Q: The target is octanoyltransferase from Wigglesworthia glossinidia: MNKVNFRILGLQKYQDIYYIMQKFITCLKKNNINEIWLLEHYPVFTQGNSDNFNKKYIFNIPVVKTDRGGHMTFHGPGQKIIYFLLNIKNLNIKISKLIFYLENIIISTLSYFKINSYSIKNSPGVYVDKKKICSIGLRIKDGYSLHGLALNVDMDLYPFSHIHPCGDKNIKMTQIRDLISNINLEKLNTQIINNCKKFLMMNNFEINFLNSIKIF

The starting design is a 69-residue minibinder: MSLEKEILKIAKKILEKDKYKKKDVKKFFKLLKKFSKKYGEEKAYELRSFFKNAIINGINLAGYSKKDF

How does it sit on the target?

A: Its first and third helices lie against a mostly helical patch. From helix 1, L8 touches target M201, and L15 meets target K97, F100, Y101 and M202. Loop residue D18 forms a salt bridge with target K97. From helix 3, F50 nestles among target N104, I105, N195, K198 and F199, while N53 and N57 supply hydrogen bonds. All structures and effects here are computed predictions, untested by experiment.

Q: What does N57→R do in helix 3?

A: It gives a predicted gain. Arginine keeps asparagine's hydrogen bonds to target N104 and S119, and adds a salt bridge to E103, a hydrogen bond to the F100 backbone, and packing against F100 and I107. Its length and charged tip seem to suit this partly greasy, partly acidic site. This mutant becomes the template, the best design so far, on which further substitutions are made.

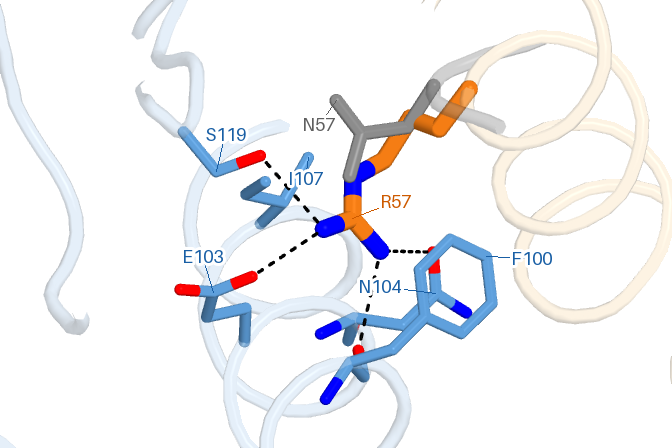
N57→R near target F100, E103, N104, I107 and S119, with the old side chain gray, the new one orange and target residues blue. Only one of the repeated predictions is pictured each time, with dashes for its possible hydrogen bonds; the discussion ignores those that don't recur across predictions.

Q: And G58→K, next door?

A: It ranks worse. Lysine, like glycine, only grazes target F100. Elsewhere, binder L15 loses its packing against F100 and helix 1 rearranges its hydrogen bonds, so the added bulk may disturb the fit while offering nothing of its own.

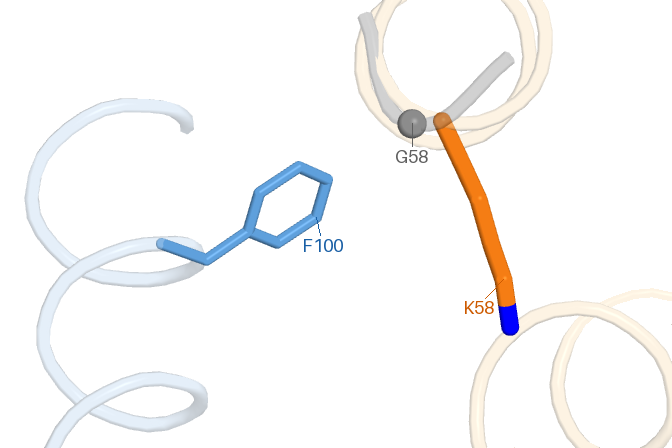
G58→K beside target F100.

Q: How does E16→R in helix 1 fare?

A: The ranking is essentially unchanged, and the template keeps E16. Glutamate's hydrogen bond to target Y101 gives way to bonds with N203 and the L91 backbone, while binder L15 trades target F100 and Y101 for M202. These exchanges may cancel out.

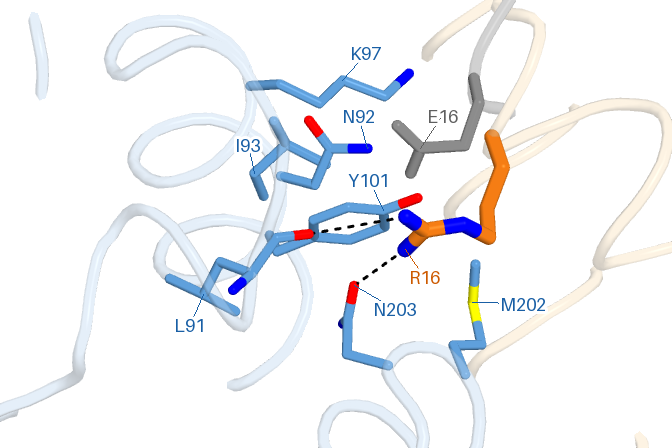
E16→R with target L91, Y101 and N203 among the surrounding residues.

Q: What about R57→K?

A: That is a large predicted loss. The mutant cannot be placed reliably on the target, so there are no new contacts to compare. Lysine keeps the charge, but probably cannot reproduce the spread of hydrogen bonds that arginine makes with target F100, N104 and S119.

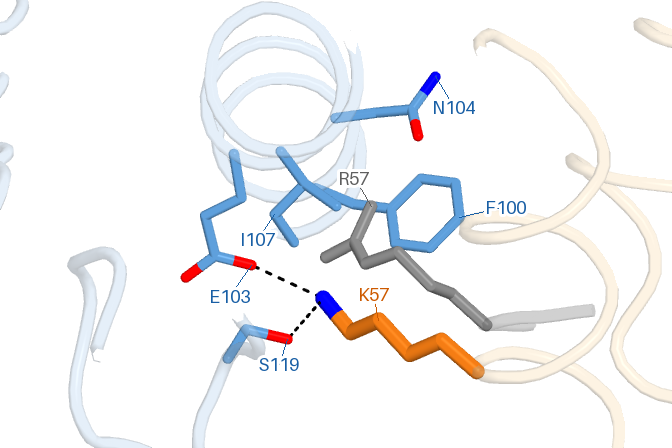
R57→K with target F100, E103, N104, I107 and S119.

Q: What happens with F51→Y in helix 3?

A: The mutant is a better predicted binder and becomes the template. Both rings lie against target K198 and M202, and the hydroxyl finds no evident partner, so the local contacts do not explain the gain. Elsewhere, binder K12 switches from target N203 to N204, binder L15 regains target M202, and binder Y45 bonds to the backbone of target S111. Binder L15 and E16 both let go of target Y101.

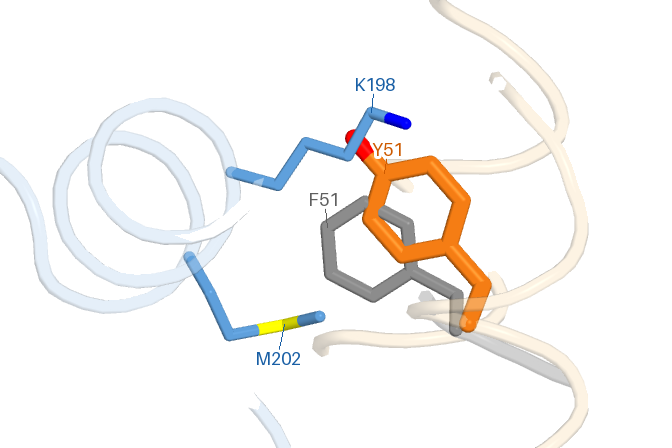
F51→Y beside target K198 and M202.

Q: And A11→G in helix 1?

A: It ranks far worse, with no dependable bound arrangement. Alanine hardly reaches target M202, so its value may be structural: glycine's flexibility could loosen the helix that presents binder L8, K12 and L15.

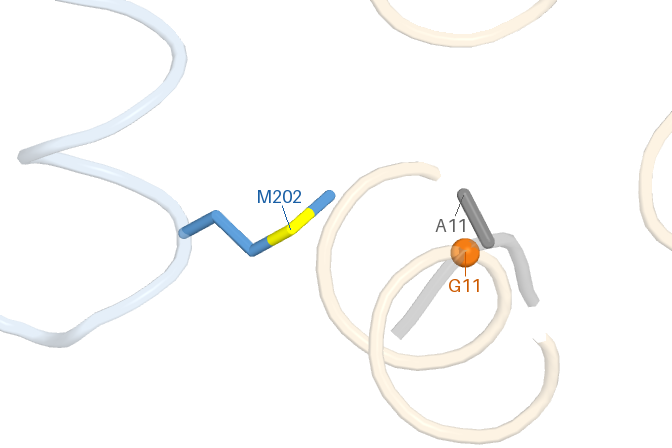
A11→G near target M202.

Q: What does L15→F do, a turn along?

A: It brings a predicted loss. Phenylalanine retains the backbone hydrogen bond to target K97 and the contacts with F100 and M202, and also leans on K97. The contacts give no clear cause, though the rigid ring may fit less comfortably than leucine.

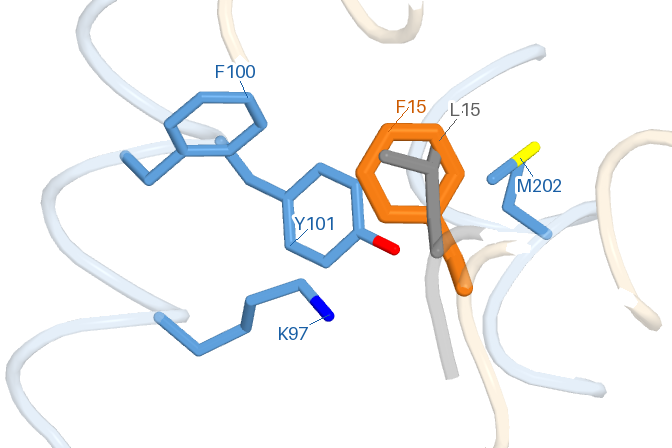
L15→F among target K97, F100, Y101 and M202.

Q: How about R57→T?

A: This is a much poorer predicted binder. Threonine still touches target F100 and bonds to N104, but loses the E103 salt bridge, the I107 contact and the hydrogen bonds to S119 and the F100 backbone. Taken with asparagine and lysine, this suggests that the site favors both reach and arginine's broad, charged tip.

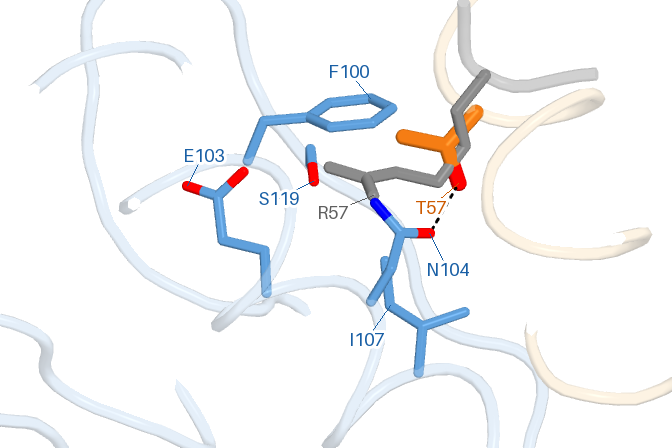
R57→T with target F100, E103, N104, I107 and S119.

Q: What comes of E16→W?

A: It ranks worse. In this template glutamate only brushes target M202, and tryptophan merely skims L91, N92, M202 and N203. Meanwhile, binder L8 loses target M201 and M202, and binder L15 loses target F100. The bulky ring may unseat helix 1 without finding a pocket.

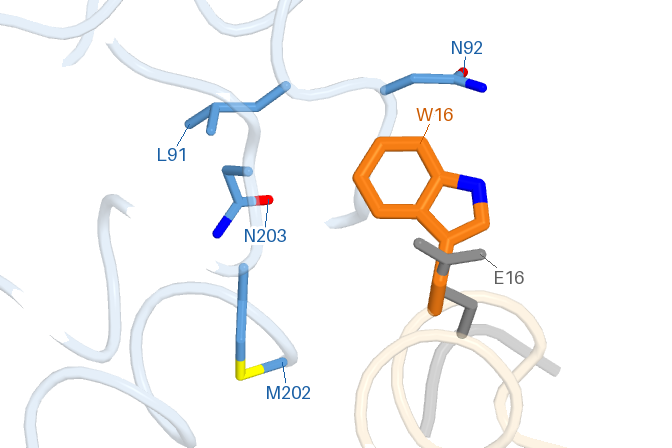
E16→W near target L91, N92, M202 and N203.

Q: And Y51→I?

A: The predicted loss is large. Tyrosine rests against target K198 and M202, whereas isoleucine holds no lasting contact. Since phenylalanine also reaches both, an aromatic ring seems to span a gap that the shorter, branched side chain cannot.

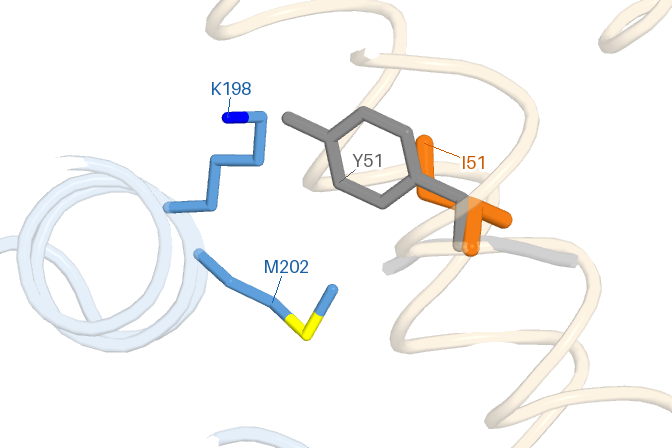
Y51→I beside target K198 and M202.

Q: Where does A11→I rank?

A: Worse than the template. Isoleucine stays at the fringe of target M202, as alanine does, but binder L8 and K12 lose their packing on that methionine, and L8 also leaves target M201. Considering glycine too, this position appears to prefer a small residue that favors a helix.

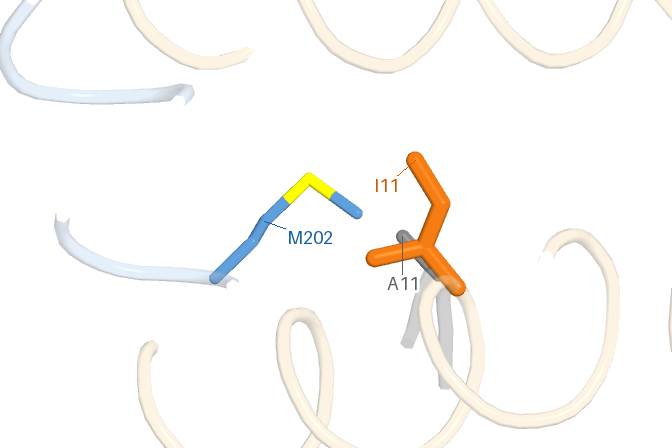
A11→I near target M202.

Q: What about F50→Y in helix 3?

A: It is a poorer predicted binder. Tyrosine keeps phenylalanine's contacts, and adds packing against target S108 and a hydrogen bond to the Y101 backbone, so the contacts alone do not account for the result. Burying a hydroxyl near target I105 and F199 may cost more than the bond repays.

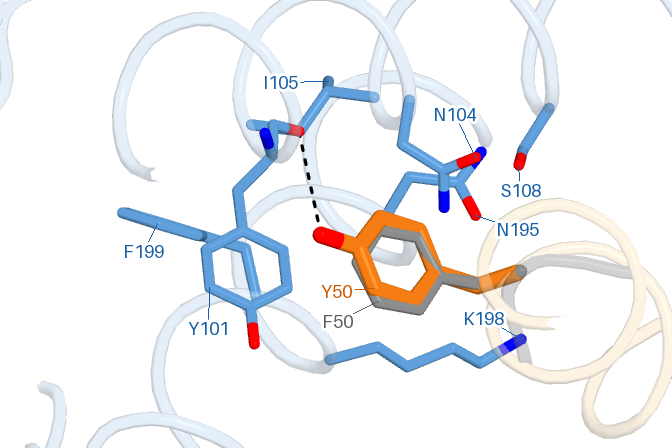
F50→Y among target Y101, N104, I105, S108, N195, K198 and F199.

Q: How does K12→E in helix 1 turn out?

A: It ranks far worse. Glutamate still touches target M202 but lacks lysine's hydrogen bond to N204. Binder L8 also loses target M201 and M202, and binder R57 loses its bond to target N104. Swapping a positive hydrogen-bond donor for a shorter, negative acceptor may unsettle the wider interface.

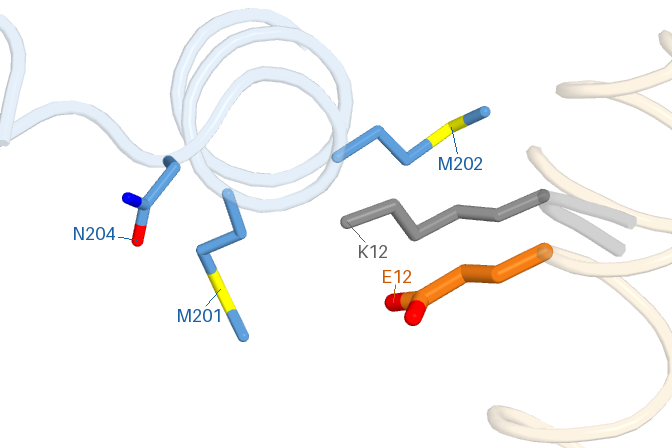
K12→E beside target M201, M202 and N204.

Q: And D18→Q, in the loop?

A: A large predicted loss follows. The salt bridge to target K97 disappears, glutamine finds no stable partner, and binder L15 slips off target F100. The charge pair probably anchors this end of helix 1.

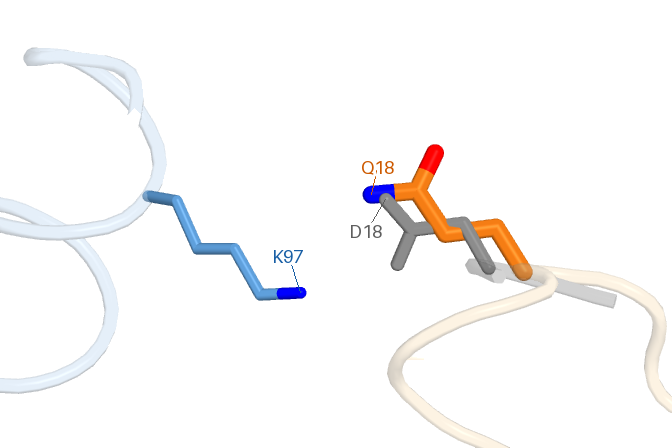
D18→Q near target K97.

Q: What does S49→G do in helix 3?

A: It ranks better and is carried forward. Neither residue makes much contact with target S108, so the benefit is probably indirect. Binder Y45 moves its hydrogen bond from the backbone of target S111 to that of S108, binder F50 gains target Y101, and binder K12 bonds to the backbone of target M201. Removing the side chain may let the helix settle more snugly.

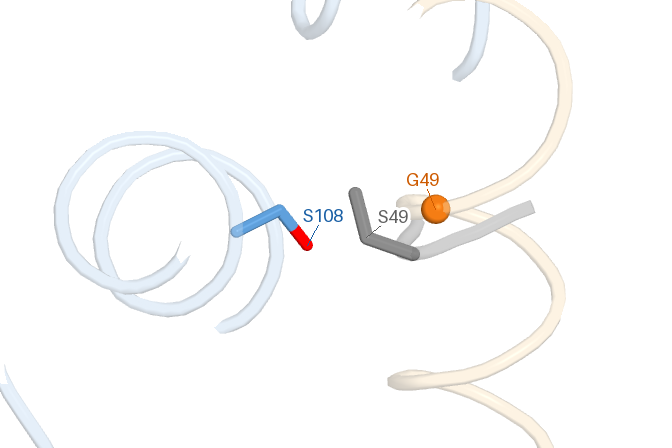
S49→G beside target S108.

Q: Which design is best overall?

A: N57→R/F51→Y/S49→G, which ranks far better than the start and has a confidently predicted interface: MSLEKEILKIAKKILEKDKYKKKDVKKFFKLLKKFSKKYGEEKAYELRGFYKNAIIRGINLAGYSKKDF

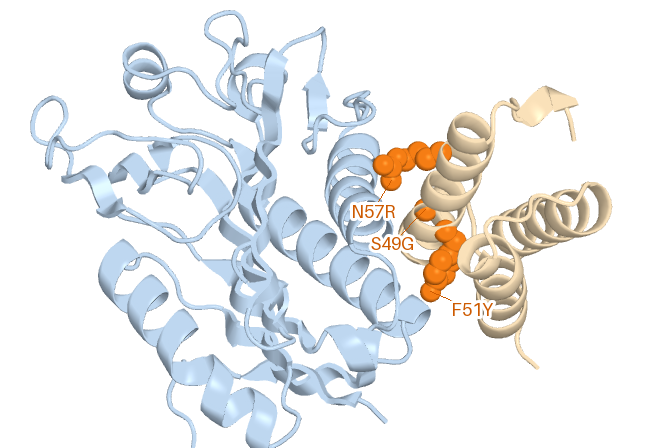
The whole final complex, with the target pale blue, the binder pale orange and the substitutions N57→R/F51→Y/S49→G as orange spheres.

Q: So what does this target want from a binder?

A: On helix 3, the predictions favor arginine at 57 to engage target E103, N104 and S119, phenylalanine at 50 beside target I105 and F199, and an aromatic ring at 51, preferably tyrosine, over target K198 and M202. Glycine is preferred to serine at 49. Along helix 1 and its loop, they favor alanine at 11, lysine at 12 for target N204, leucine at 15 for target F100 and M202, and aspartate at 18 for target K97, with binder L8 still packed against target M201 and M202.

They disfavor replacing arginine 57, even with lysine, reversing the charge at 12 or removing it at 18. Also best avoided are glycine or isoleucine at 11, phenylalanine at 15, tryptophan at 16, tyrosine at 50, isoleucine at 51 and lysine at 58. Extra contacts alone do not ensure a better predicted binder.